A tryptophan on a helix of the target, a DUF3990 domain-containing protein from the Terrabacteria group, marked a site that mixed aromatic and charged side chains. Variants of a nanobody against this site were each compared with the baseline, the best design up to that point. All structures and binding effects came from a computational model and its scoring of the interface, and none was measured.

Target sequence: MSDVPTSELVTLYHGTSVDSALDILNNGLNIDKLTALQSGGAEQLGTGWYAAFDPEVAWFFASLAPGAQQGYTVVEARVPQAELHDMEANGLVVRSRIAGVPFDAGQYRFVPSAFEQLNRIVEFRPYRESSQ

Starting nanobody: EVQLVESGGGVVQPGGSLRLSCAASGFIESISIMYWYRQAAGIERELIASIPRSGRIFYVDSVKGRFTISRDNSENTMYLQMNSLRAEDTGLYYCAADVKYSTTVVEYAYRYWGQGTLVTVSS

A model of the two together, with the target as the first chain:
């Protein structure tokens, strides 16, 4: 009677403006608001919703997001590990590394077709340094 | 509140060097990252370098290898050493600093700006 520990959560970090973060926290990811969901520089890497493994990376990209001059923040996305692996295997999320940024860290890009599934399975939370 | 004061701007010939300073005062313990921006006439401000309290320094490609950002935490002063200056480096250079705030719901950051210091690179 042992299931794979598919309920284990991976925490990913999305940096954006305060306004966009509040919209995500209240309403989830909305494909009709895709431009507002992207962090700065994302147009060079492909269309989608970007989330980093390292919160410091997310804070950096938040500072570059549209509307960041009115305040910026980070959203935590807690994703079941098995679902994340499944999405990657099915091409719904892609790992990449960004050259030319202050961080040598990878990130995930979730394609727009993944948003409905993400909204069902992901717990979005405000970032808290003390929760780390 | 954080206050930022830039200094060190001036006129220099192509190939020359200049060192800018940005002194921070006020609630400086809350500063998470500091920046240099520049603004040429008729163009929006552009980020050119950033330095967090700890972590990685960032440069845009156009200044890599020529400009060096640094920070003296004991004096709460950030510097920009500009070498091999070119005419295209002419502009108003701004210091900026992000201050982190925490509410019961969310942590966020807000950016404060200095008034700028003018750099002119001309023959």
């Amino acid at each position: 009677m042992s299931d794979v520990p598919t309920s284990e959560l991976v925490t990913l970090y999305h940096g954006t403006s305060v306004d966009s973060a509040l919209d995500i926290l209240n309403n989830g990811l909305n494909i009709d608001k895709l431009t507002a969901l992207q962090s700065g520089g994302a147009e060079q890497l492909g269309t989608g919703w970007y989330a980093a493994f390292d919160p410091e990376v997310a804070w950096f990209f938040a500072s570059l997001a549209p509307g960041a001059q009115q305040g910026y923040t980070v959203v935590e996305a807690r994703v079941p590990q098995a679902e994340l692996h499944d999405m990657e295997a099915n091409g719904l999320v892609v790992r990449s590394r960004i050259a030319g940024v202050p961080f040598d860290a990878g990130q995930y890009r979730f394609v727009p077709s993944a948003f409905e599934q993400l909204n069902r399975i992901v717990e979005f939370r405000p970032y808290r340094e003390s929760s780390q | 509140e954080v206050q930022l004061v830039e200094s060190g701007g001036g006129v220099v010939q192509p190939g020359g060097s200049l060192r800018l300073s940005c002194a921070a005062s006020g609630f400086i313990e809350s500063i998470s990252i500091m920046y240099w921006y520049r603004q040429a006439a008729g163009i929006e401000r552009e980020l050119i370098a950033s330095i967090p309290r700890s972590g990685r320094i960032f440069y845009v490609d156009s200044v890599k290898g020529r400009f060096t950002i640094s920070r003296d935490n004991s004096e709460n002063t950030m510097y920009l050493q500009m070498n091999s200056l070119r005419a295209e480096d002419t502009g108003l250079y701004y210091c900026a600093a992000d201050v982190k705030y925490s509410t019961t719901v969310v942590e966020y950051a807000y950016r404060y700006w200095g008034q700028g210091t003018l750099v002119t690179v001309s023959s």

Numbering is sequential along each chain and follows no antibody scheme. In the starting model, the binder's CDR3 loop lay against that tryptophan, W59, and target residues including Y72, T73 and R128. Its CDR2 loop met the target at V101 and P102.

## Variant 1: E107→F

The predicted effect of E107→F in CDR3 was negative. The glutamate had packed against target Y127 and R128 and hydrogen-bonded to the backbone of E129. With phenylalanine, the complex could not be modelled reliably, so a ring too bulky for the space was only a possible explanation.

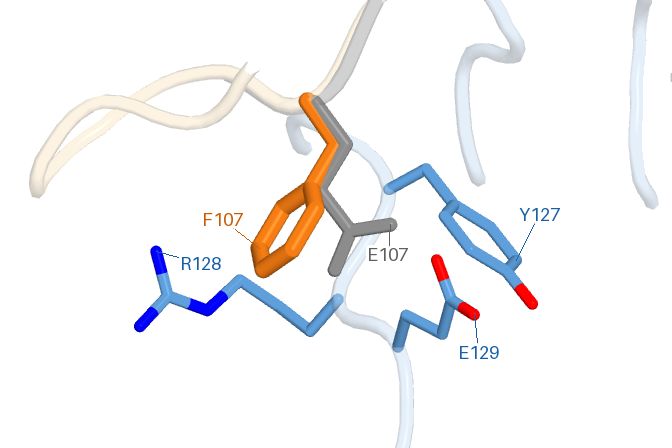
E107→F near target Y127, R128 and E129, with the old side chain gray, the new one orange and target residues blue. Here and below, any dashes link polar atoms that lie close in one sampled model; the description keeps to bonds found in a majority of the models.

## Variant 2: E107→L

With E107→L, computed binding stayed about level. Leucine kept the backbone hydrogen bond to target T73 and lay against W59, Y127 and E129, while binder T104 lost its bond to target R128. Removing a negative charge near target E129 may have offset the lost polar contacts. The baseline kept E107.

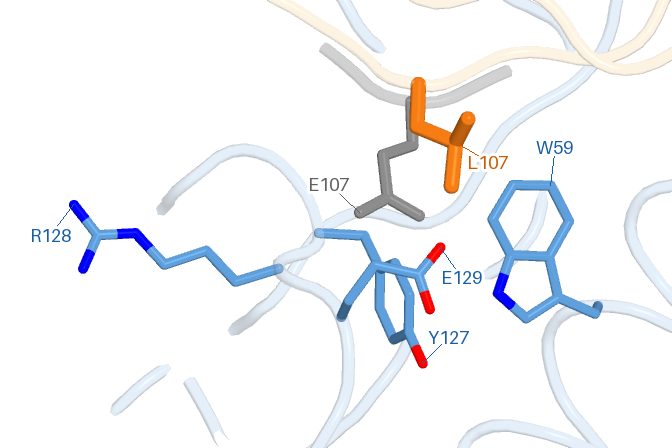
E107→L among target W59, Y127, R128 and E129.

## Variant 3: T104→Y

T104→Y, also in CDR3, was neutral by the score and was set aside. Both residues hydrogen-bonded to target R128 through their backbone, and the ring found no partner of its own.

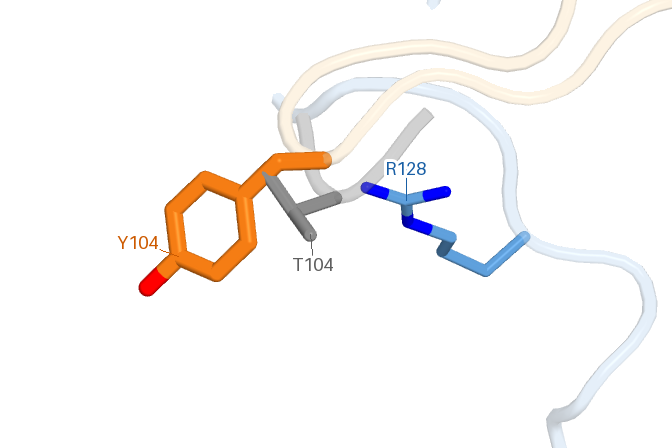
T104→Y beside target R128.

## Variant 4: T104→Q

The predicted effect of T104→Q was negligible, and threonine stayed. The backbone bond to target R128 again persisted. Since small, aromatic and long polar residues fared alike, this position probably contributed through its main chain.

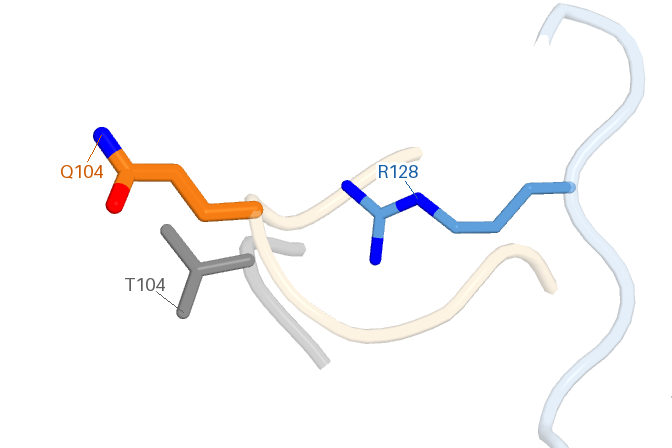
T104→Q beside target R128.

## Variant 5: P52→F

P52→F in CDR2 gave a better predicted binder and became the baseline. Proline had made no consistent contact, whereas phenylalanine reached target E56, P102 and F103. Nearby, binder S54 gained a hydrogen bond and binder R56 a salt bridge, both with target E56. A larger nonpolar side chain probably filled unused space, and removing proline may also have let the loop adjust.

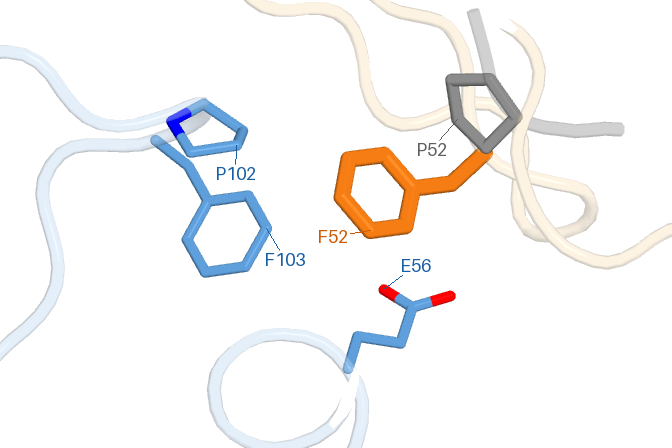
P52→F with target E56, P102 and F103.

## Variant 6: Y110→H

Computed binding hardly moved with Y110→H in CDR3, which was not retained. Tyrosine had rested on target Q70 and G71, while the smaller histidine only grazed Q69. Elsewhere, binder Y35, R56 and F58 gained contacts as V106 and E107 lost some, so the changes may have cancelled.

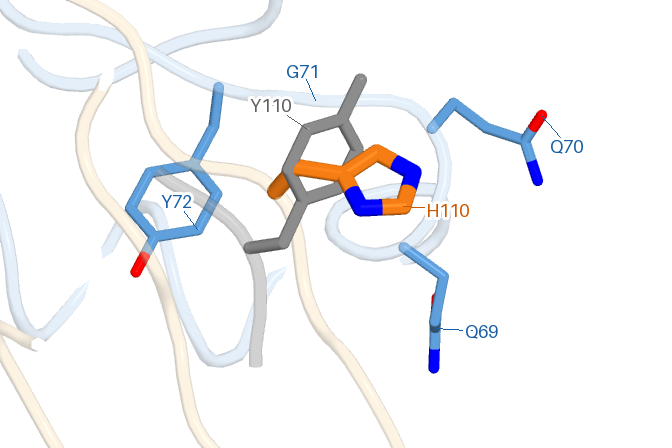
Y110→H alongside target Q69, Q70, G71 and Y72.

## Variant 7: D98→K

D98→K in CDR3 was far inferior by the score. Aspartate had hydrogen-bonded to target Y72, and the variant yielded no trustworthy binding geometry. Lysine is longer, oppositely charged and unable to accept that bond, any of which could have mattered.

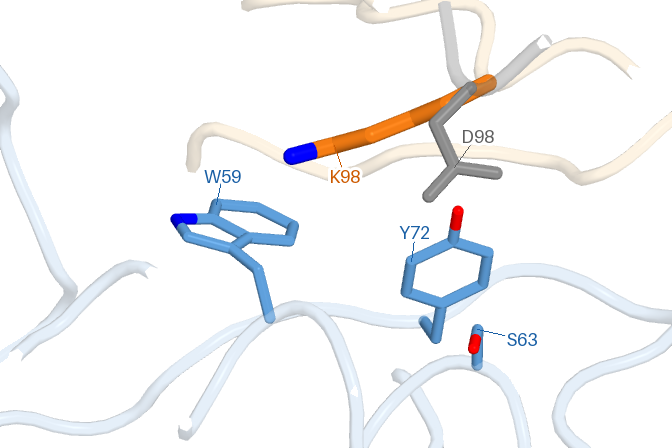
D98→K near target W59, S63 and Y72.

## Variant 8: K100→L

Computed binding went up with K100→L in CDR3, and the substitution was carried forward. Lysine had lain against target W59, and leucine touched both W59 and E129. Binder E107 gave up its own contact with that tryptophan and gained hydrogen bonds to target S130. A branched hydrocarbon apparently suited the indole ring better than a charged chain did, even with an acidic residue close by.

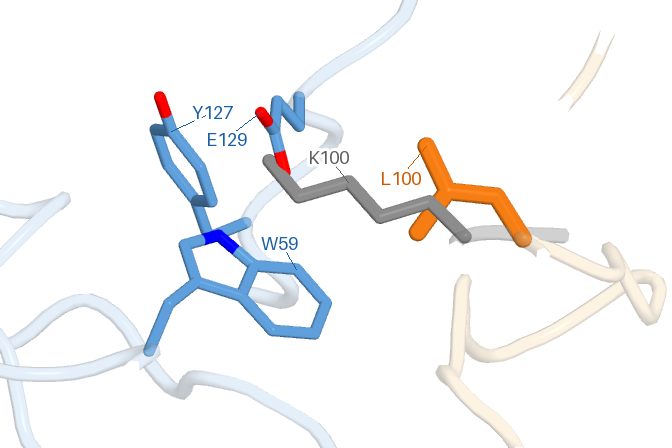
K100→L with target W59, Y127 and E129.

## Variant 9: V105→L

V105→L in CDR3 made neither a better nor a poorer predicted binder, so valine remained. Both side chains touched target L22, although the backbone hydrogen bond to target R128 was absent with leucine. The extra carbon brought no new partner.

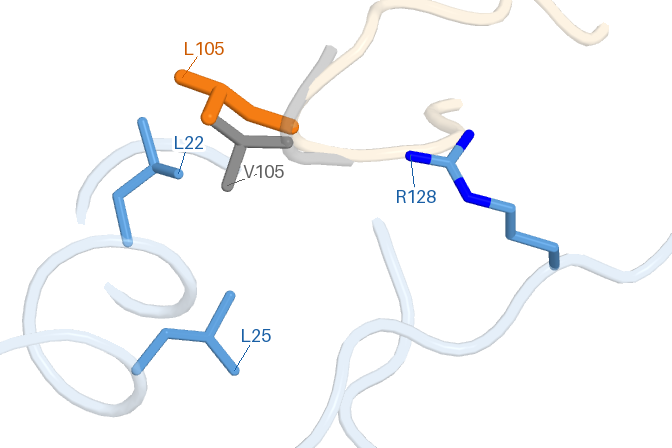
V105→L near target L22, L25 and R128.

## Variant 10: S32→L

S32→L in CDR1 had a positive predicted effect and joined the baseline. Serine had only brushed target E129, but leucine settled against both E129 and W59, the same partners as binder L100. The gain plausibly came from covering more of the tryptophan's nonpolar surface.

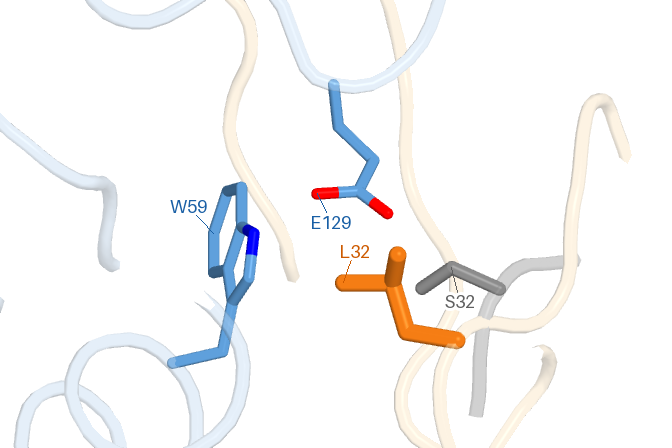
S32→L beside target W59 and E129.

## Variant 11: L32→D

With L32→D, computed binding went down sharply, and leucine was kept. Aspartate scarcely reached target W59 and no longer packed against E129. Binder L100 also lost contact with target E129, and binder E107 lost its bond to that residue's backbone while sitting near its negative charge. Lost nonpolar cover and added acid in an already acidic neighbourhood were the likely costs.

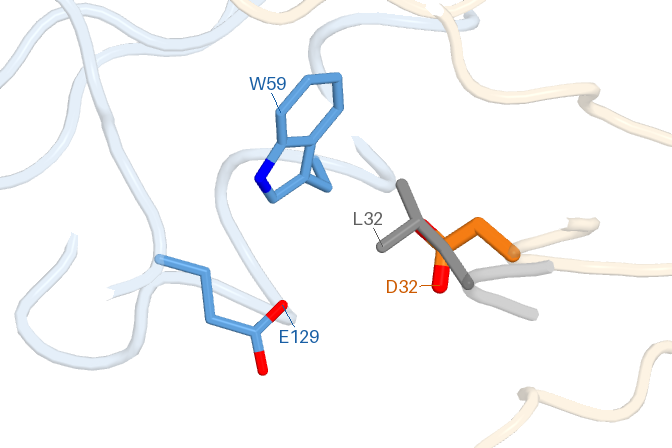
L32→D beside target W59 and E129.

## Variant 12: F58→R

F58→R in CDR2 produced a much poorer predicted binder. Phenylalanine had covered target V101 and P102, a nonpolar stretch of loop with little to offer a charged group. That mismatch remained an inference, because the arginine variant could not be placed with confidence.

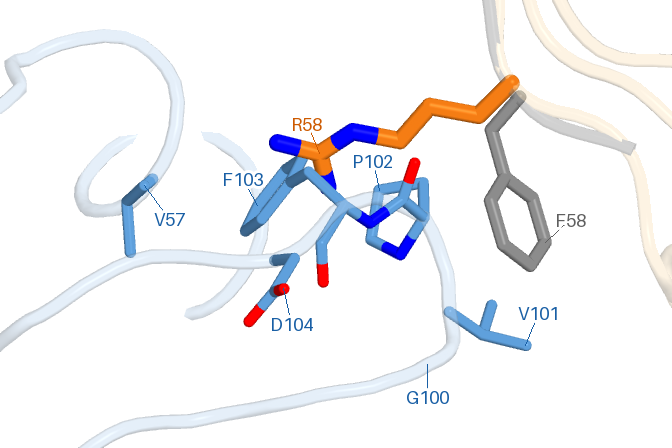
F58→R, laid onto the earlier design's pose, with target V57, G100, V101, P102, F103 and D104.

## Variant 13: Y108→F + Y110→W

The CDR3 pair Y108→F + Y110→W was superior by the score, and both entered the baseline. Position 108 shed its hydroxyl and stayed against target V18. At 110, tyrosine had by then been resting on target Q69, whereas tryptophan spread over Q70 and G71, where a broad ring may have suited the backbone left accessible by glycine. Binder F52 and F58 also reached target F60, and binder Y35 gained a hydrogen bond to target S63 as binder R111 lost one. Neither substitution was tested alone, so neither could take the credit.

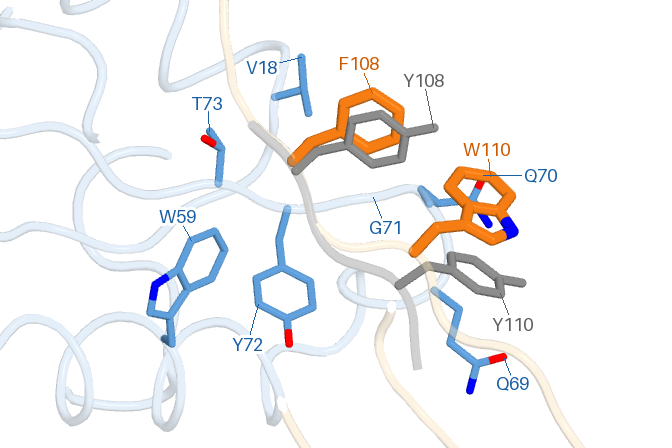
Y108→F + Y110→W with target V18, W59 and Q69 through T73.

## Variant 14: V105→E

V105→E left computed binding essentially unchanged and was not adopted. Like leucine earlier, glutamate stayed against target L22 without the backbone bond to R128. Tolerance of a charge suggested that this position was partly exposed to solvent.

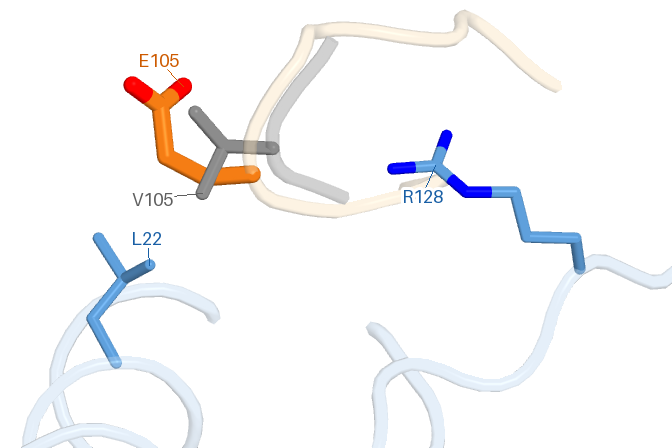
V105→E near target L22 and R128.

## Variant 15: D98→M

The predicted effect of D98→M was strongly negative. Methionine touched target S63 and Y72 but lacked aspartate's hydrogen bond to the tyrosine, and binder E107 lost its bonds to target S130. New packing by binder I33 and L47 did not compensate. Together with the lysine result, this suggested that the position needed a short hydrogen-bond acceptor.

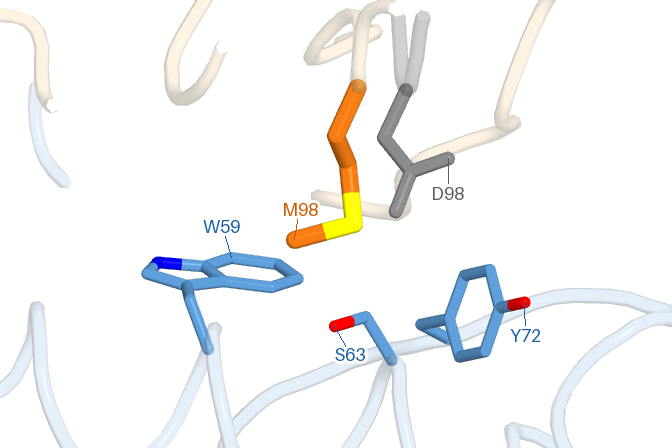
D98→M near target W59, S63 and Y72.

## Variant 16: A109→V

A far poorer predicted binder resulted from A109→V in CDR3. Valine preserved alanine's packing and backbone-to-backbone hydrogen bond with target Y72 and added contact with W59, while binder E107 gained a salt bridge to target R128. These contacts did not explain the loss, though a branched side chain may have strained a tight fit.

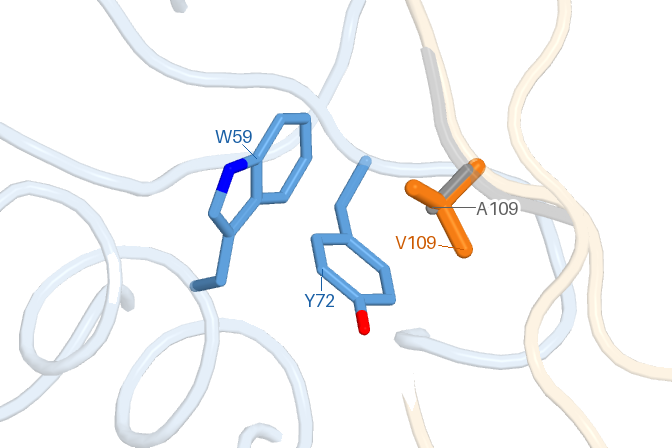
A109→V with target W59 and Y72.

## Variant 17: F52→L

F52→L was about equal to the baseline by the score, and phenylalanine stayed. Leucine held on to target E56 and F60 but not F103. Binder R53 and S54 gained backbone hydrogen bonds to target E56, and R53 formed a salt bridge with target E129. An aromatic ring thus seemed dispensable when another sizeable nonpolar group took its place.

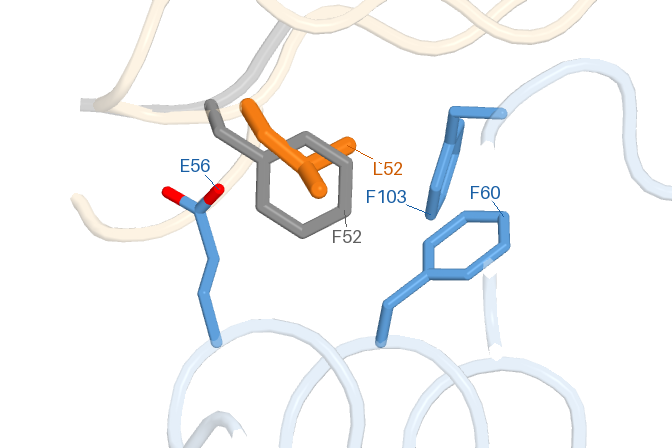
F52→L with target E56, F60 and F103.

## Variant 18: R53→Y

Computed binding went down steeply with R53→Y in CDR2. Arginine had only skimmed target E129, and tyrosine made no lasting contact, so direct contacts explained little. However, binder L32 and L100 both lost their packing against target E129, and binder E107 lost its bond to the backbone of target S130. The positive charge may have helped hold that segment of the target in place.

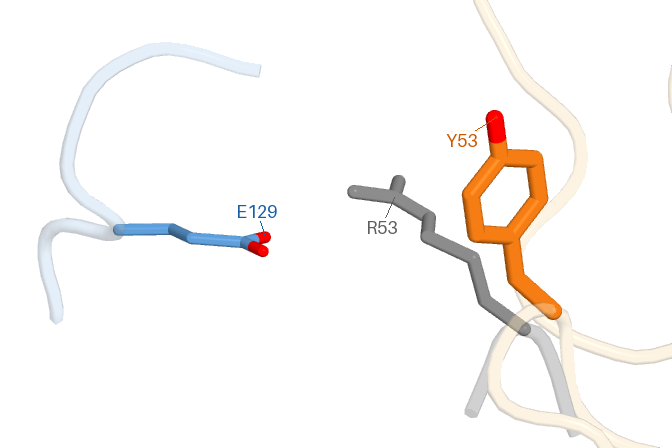
R53→Y near target E129.

## The final design and what the predictions favored

The best design was variant 13, which carried S32→L + P52→F + K100→L + Y108→F + Y110→W. It was a far better predicted binder than the start, and its interface was modelled with confidence.

Final nanobody: EVQLVESGGGVVQPGGSLRLSCAASGFIESILIMYWYRQAAGIERELIASIFRSGRIFYVDSVKGRFTISRDNSENTMYLQMNSLRAEDTGLYYCAADVLYSTTVVEFAWRYWGQGTLVTVSS

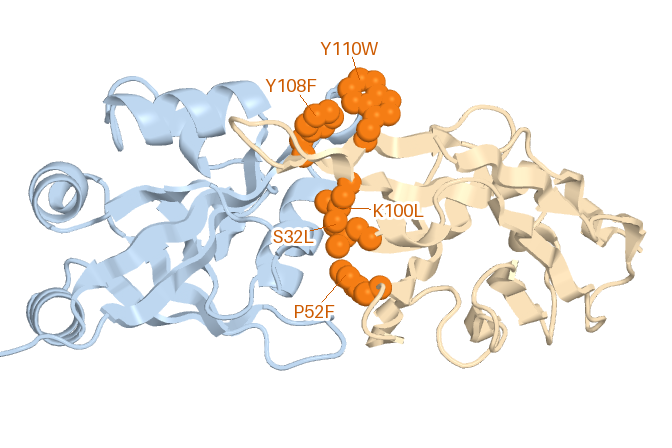
The final complex, with the target pale blue, the binder pale orange and side chains that differ from the start as orange spheres.

The predictions favored nonpolar cover for the target's aromatic patches: leucines at binder positions 32 and 100 against target W59, and phenylalanine or leucine at 52 with phenylalanine at 58 around target F60 and P102. They also favored binder F108 and W110 as a pair, against target V18, Q70 and G71.

Around this packing, the preferred binder residues were aspartate at 98 and a small alanine at 109, both facing target Y72, and arginine at 53 near target E129. Binder Y35, S54 and R56 supplied further polar contacts but were never varied. Positions 104 and 105 accepted every side chain tried, and 107 took glutamate or leucine.

The predictions argued against an acid at 32, arginine at 58, lysine or methionine at 98, valine at 109, tyrosine at 53 and phenylalanine at 107. Added nonpolar bulk was favored where it appeared to cover open nonpolar surface, and disfavored where it removed the side-chain hydrogen bond to target Y72 or replaced the alanine beside that ring.